The starting design is a helical minibinder of 85 residues, and its target is a DsrE family protein from Listeria.

Target sequence: MNILLHINDAERFPMLRSNIKNLTKAEFDGTITVVANGGAVKKYYEEDERKFLEAFAERVEFIACCNSLAANHLYAEDLPPMIEIVPNGILEVVERQAEGYGYIKV

Starting binder: MSAEELAEEMLAEFKARAKEGKAQGISYRQSKEQFKEEVKEEYKGIAKSKKELYSLVQATMMKAFEILMELRARDARRRSRRRSR

The structures here are computed, and every change in binding is a prediction, not a measurement.

The binder rests on the target with two helices. Its second helix is the charged side of the interface: Arg29, Lys32, Glu33 and Lys36 face the target's Glu61, Glu84, Arg96 and Glu99. Its third helix is greasier, laying Tyr54, Gln58, Met62, Phe65 and Met69 mostly along the target's loop and strand from Leu79 to Pro87. Each round makes one swap in the template, meaning the best design so far, and is judged against it.

Does binding survive S27A intact? No, it is predicted to weaken. Ser27 sits in a binder loop and only brushes the target's Glu99, and the alanine variant has no reliable placement on the target. So faint a contact explains little, though the serine may help shape its loop.

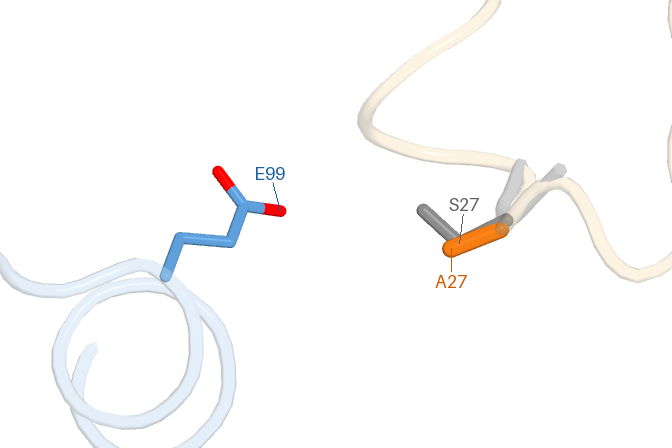
S27A laid onto the template's pose near the target's Glu99, with the old side chain gray, the new one orange and target residues blue. The close-ups each come from a single predicted structure, whose polar contacts are dashed; the discussion ignores those that don't recur across predictions.

Does the M62K variant lose affinity? Yes, in the prediction it does. Met62, on the binder's third helix, packs against the target's Ala76 and Ile85. With lysine, the pose becomes uncertain. Lysine has a similar reach but ends in a charge, which probably suits this nonpolar patch poorly.

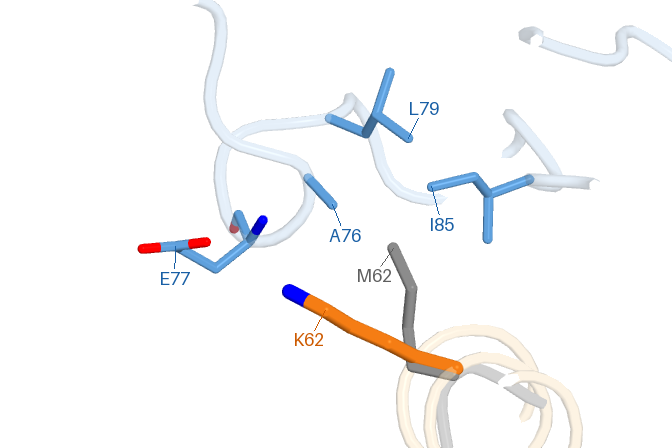
M62K overlaid on the template's pose, with the target's Ala76, Glu77, Leu79 and Ile85.

Does E33W bind more tightly or more loosely than the template? Far more loosely, by the calculation. The binder's Glu33 forms a salt bridge with the target's Arg96, while sitting near the like charges of Glu61 and Glu84. Tryptophan removes both attraction and repulsion, and no dependable pose emerges. A bulky ring may be out of place among these charged groups.

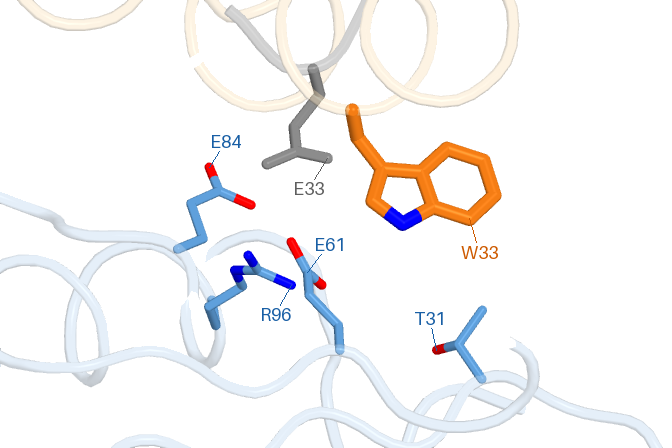
E33W beside the target's Thr31, Glu61, Glu84 and Arg96.

Does F65H leave affinity intact? No, predicted affinity drops. Phe65, on the binder's third helix, lies against the target's Cys66, Ile85, Val86 and Pro87. Histidine keeps a ring, but the variant cannot be placed with confidence. Its polar nitrogens may find no partners on this hydrophobic surface.

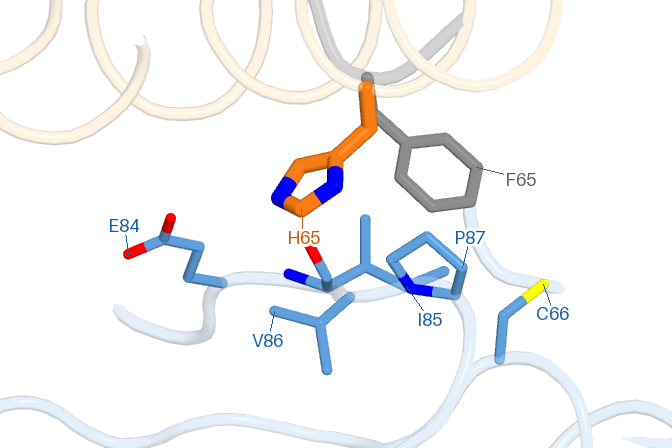
S55M aside, this is F65H on the template's pose, with the target's Cys66 and Glu84 through Pro87.

Can binding come through S55M unharmed? No, the modelled binding is weaker. The binder's Ser55 just grazes the target's Pro81 from the third helix. Methionine could in principle offer more surface to the proline, but the variant finds no clear seat. Crowding is possible, though the contacts don't settle it.

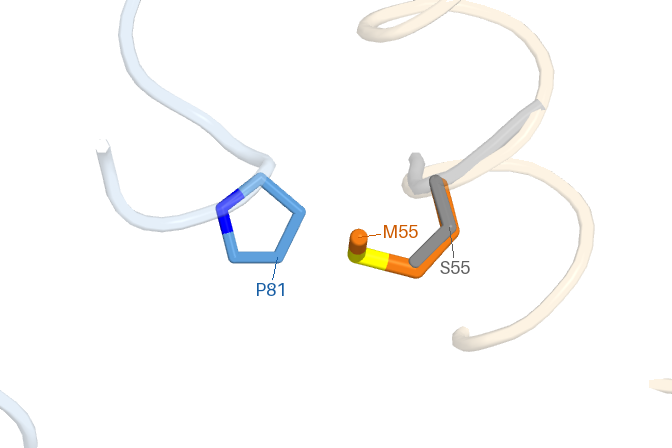
S55M laid onto the template's pose next to the target's Pro81.

Does K36W cost the binder affinity? Yes, a great deal is predicted to go. From the binder's second helix, Lys36 makes salt bridges to the target's Glu61 and Glu84. Tryptophan can make neither, and the pose is left in doubt. This acidic pair seems to want a positive partner, although the added bulk could also contribute.

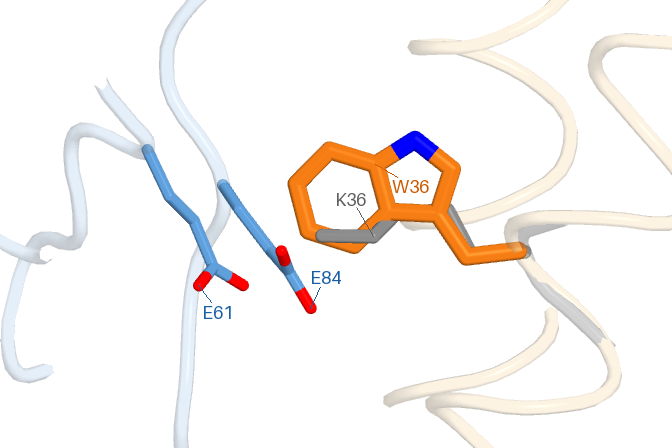
K36W overlaid on the template's pose, facing the target's Glu61 and Glu84.

Is the hold tighter or looser with M62A? The prediction is much looser. Alanine is too short to fill the space that the binder's Met62 occupies against the target's Ala76 and Ile85, and again there is no trustworthy pose. Lysine did less harm, which suggests that length matters here as well as a nonpolar tip.

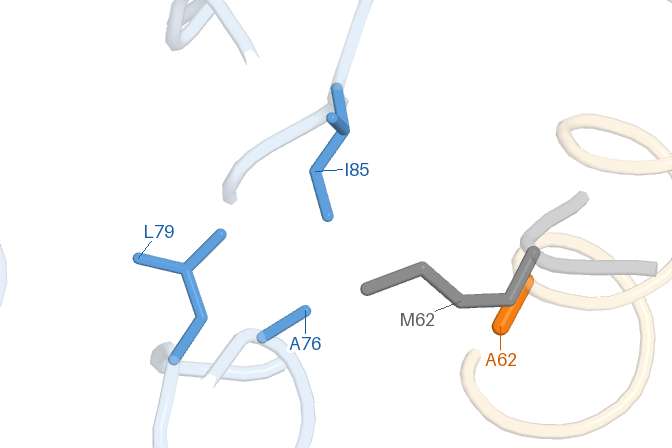
M62A with the target's Ala76, Leu79 and Ile85.

Is affinity preserved after E33K? No, computed affinity falls. On paper, a lysine at binder position 33 could pair with the target's Glu61 and Glu84, but it also turns the salt bridge with Arg96 into a repulsion. The variant has no settled placement. Lysine fares less badly than tryptophan, perhaps because it remains polar and flexible.

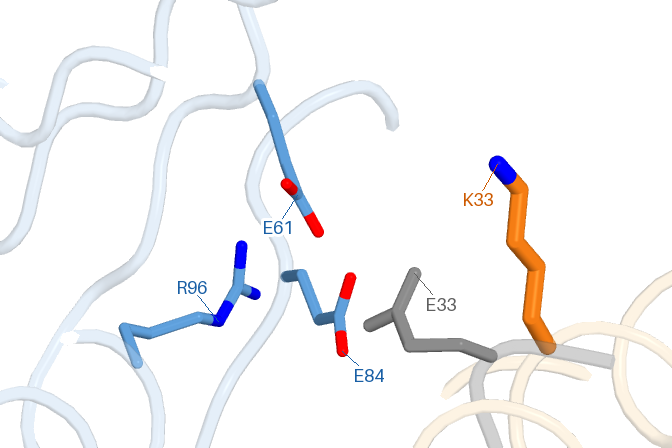
E33K among the target's Glu61, Glu84 and Arg96.

Does binding withstand M69L? No, it is predicted to weaken sharply. Met69, farther along the binder's third helix, rests on the target's Pro87, and with leucine the docking becomes unreliable. Both residues are hydrophobic, so shape is the likelier issue: leucine is shorter and branched, and may not follow methionine's path.

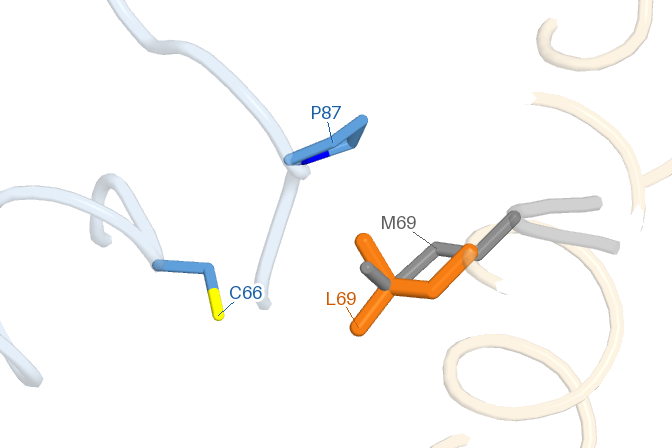
M69L near the target's Cys66 and Pro87.

Does the K51D variant lose affinity? No, it is predicted to gain some. Neither lysine nor aspartate at this spot on the binder's third helix keeps a steady contact with the target. Elsewhere, the binder's Arg29 picks up packing against the target's Glu95. The contacts offer no direct explanation, though aspartate near a helix's start often stabilizes it. K51D joins the template.

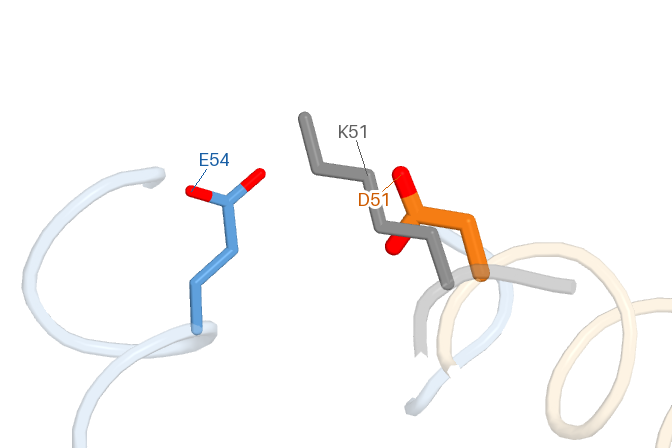
K51D with the target's Glu54.

Which way does Q58R move binding? Toward a much tighter predicted complex. In the template, the binder's Gln58 hydrogen-bonds to the backbone of the target's Pro80 and Ile83 and packs on Pro81. Arginine keeps these contacts, adds backbone hydrogen bonds to Ala76 and Leu79, and leans on Leu79 and Ile85. Its long arm and broad, hydrogen-donating tip appear well matched to a loop offering backbone carbonyls.

The rest of the interface adjusts too. The binder's Arg29 shifts its packing from the target's Glu95 to Glu99 and hydrogen-bonds to Tyr101, while Asp51 meets the target's Pro81. The binder's Lys32 loses its salt bridge to Glu84, and Met62 leaves Ala76. The template now carries K51D+Q58R.

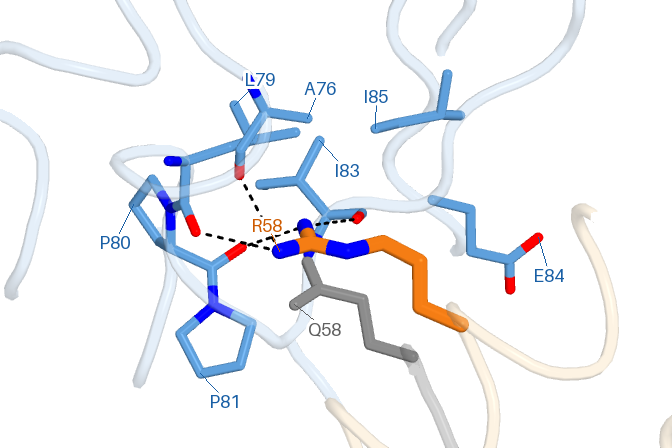
Q58R against the target's Ala76, Leu79, Pro80, Pro81, Ile83 and Ile85.

Does E33F leave affinity untouched? No, the computed drop is large. The binder's Glu33 still pairs with the target's Arg96, whereas phenylalanine makes no lasting contact at all. The hydrogen bond from the binder's Arg29 to the target's Tyr101 also disappears. The ring seems to give up a polar interaction and get nothing back.

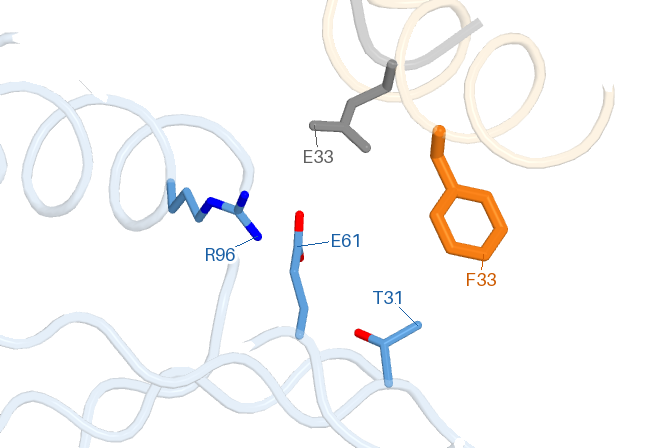
E33F with the target's Thr31, Glu61 and Arg96.

Does binding survive F65A? Yes, it is predicted to stay about the same. The binder's Phe65 covers the target's Val86 and Pro87, and alanine retains only Pro87. Meanwhile the binder's Lys32 gains a salt bridge to the target's Glu92 and is no longer close to Arg96, which may compensate. Losing the ring thus looks easier than making it polar, although histidine was tried on an earlier template. With no clear gain, Phe65 stays.

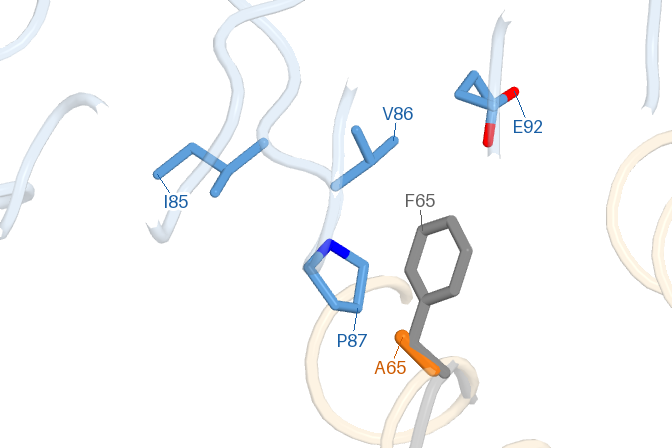
F65A beside the target's Ile85, Val86, Pro87 and Glu92.

Is any affinity lost with R58L? Yes, the predicted loss is severe. Leucine's side chain cannot make the hydrogen bonds that the binder's Arg58 offers to the target's backbone at Ala76, Leu79, Pro80 and Ile83, and no convincing pose remains. Despite the loop's nonpolar side chains, it seems to call for a hydrogen-bond donor, as both glutamine and arginine are.

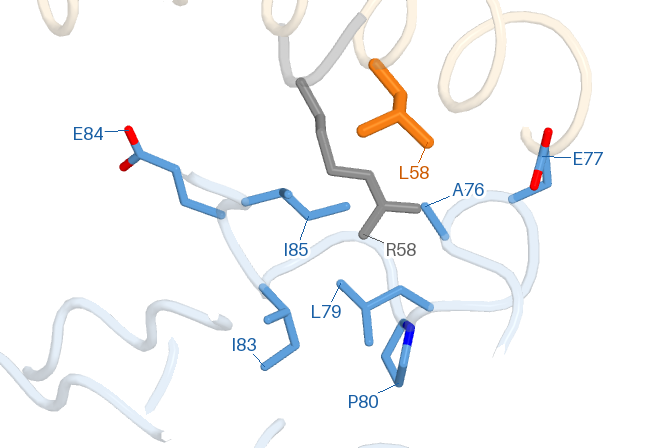
R58L with the target's Ala76, Leu79, Pro80, Ile83 and Ile85.

Does Y54R tighten the grip or loosen it? It loosens the modelled grip greatly. The binder's Tyr54 packs against the target's Ala57, Pro81 and Met82. Arginine keeps the last two and trades Ala57 for a salt bridge to Glu58. Elsewhere on the binder, Arg58 loses its hydrogen bond to the target's Ala76, Arg29 gives up Tyr101 and moves its packing from Glu99 to Glu95, and Lys32 pairs with Glu92. The new salt bridges apparently cannot replace a flat ring that may also keep its neighbors seated.

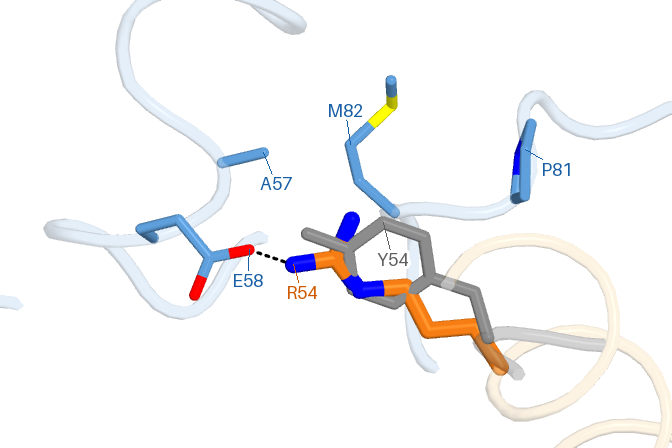
Y54R among the target's Ala57, Glu58, Pro81 and Met82.

Does K32R leave affinity where it was? No, predicted affinity rises. In the template, Lys32 on the binder's second helix has only an unfavorable neighbor, the target's Arg96. Arginine remains near that charge but also forms a salt bridge with Glu92, plausibly thanks to its longer reach. The binder's Arg29 regains packing on the target's Glu95 and loses its hydrogen bond to Tyr101. The template becomes K51D+Q58R+K32R.

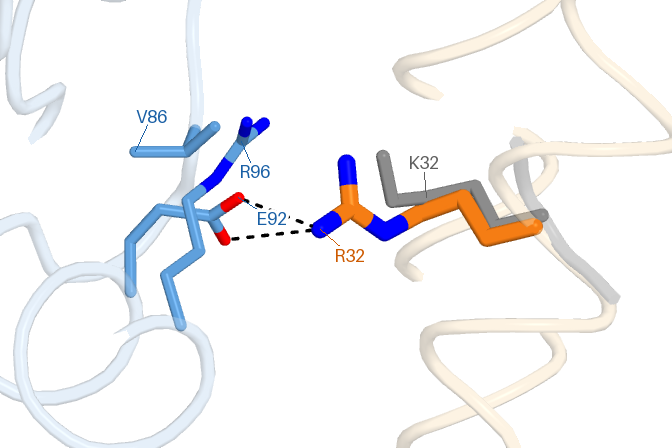
K32R with the target's Val86, Glu92 and Arg96.

Does binding hold up under Q30R? Yes, the prediction is essentially unchanged. Gln30, on the binder's second helix, only skims the target's Glu99, and arginine does the same. No salt bridge forms, so the extra charge seems to buy nothing. The template keeps its glutamine.

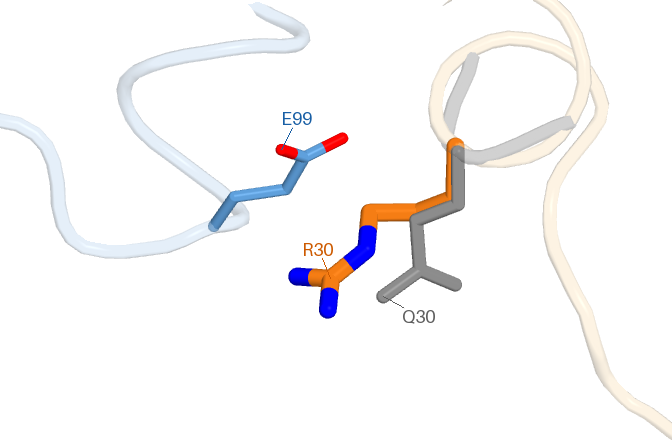
Q30R near the target's Glu99.

Does the E33L variant give up affinity? Yes, the computed loss is large. In this template, the binder's Glu33 sits near the target's Glu61 and no longer bridges to Arg96. Leucine makes only glancing contact with Arg96, Glu99 and Tyr101, while the binder's Tyr54 gains packing on the target's Ala57. These contacts don't account for the drop, and a lost salt bridge cannot be the whole story at this position. A nonpolar side chain may simply sit badly in such charged surroundings.

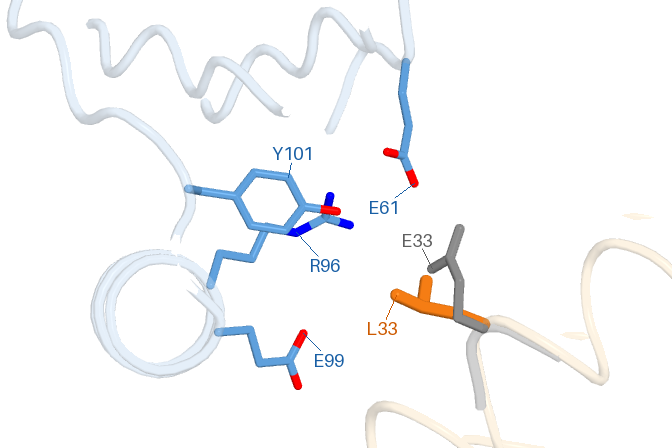
E33L with the target's Glu61, Arg96, Glu99 and Tyr101.

The best design overall carries K32R+K51D+Q58R. It is predicted to bind far better than the starting design, and its interface is modelled with confidence.

Final binder: MSAEELAEEMLAEFKARAKEGKAQGISYRQSREQFKEEVKEEYKGIAKSKDELYSLVRATMMKAFEILMELRARDARRRSRRRSR

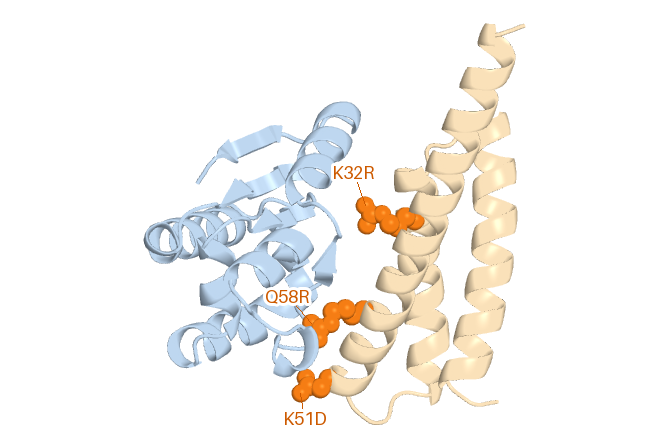
The final complex, with the target pale blue, the binder pale orange and the side chains that differ from the start as orange spheres.

Against this target, the predictions favor above all an arginine at binder position 58, hydrogen-bonding to the backbone of the target's Ala76, Leu79, Pro80 and Ile83. Around it, they favor keeping the binder's tyrosine at 54, over the target's Pro81 and Met82, and the long, flexible methionines at 62 and 69. Aspartate is preferred to lysine at 51, possibly for indirect reasons. Position 65 can be phenylalanine or, in a design with Arg58, alanine.

On the binder's second helix, the predictions favor positive side chains that actually reach the target's glutamates: Arg32 to Glu92, and Lys36 to Glu61 and Glu84. The binder's Arg29, Lys50 and Arg72 also form salt bridges in the final model, though none was varied. Glutamate at 33 beats every replacement tried. The changes to avoid are hydrophobic or positive residues at 33, tryptophan at 36, arginine at 54, leucine at 58 or 69, a short or charged residue at 62, and histidine at 65. Even the serines at 27 and 55, which hardly meet the target, are predicted to do better than the swaps tried there.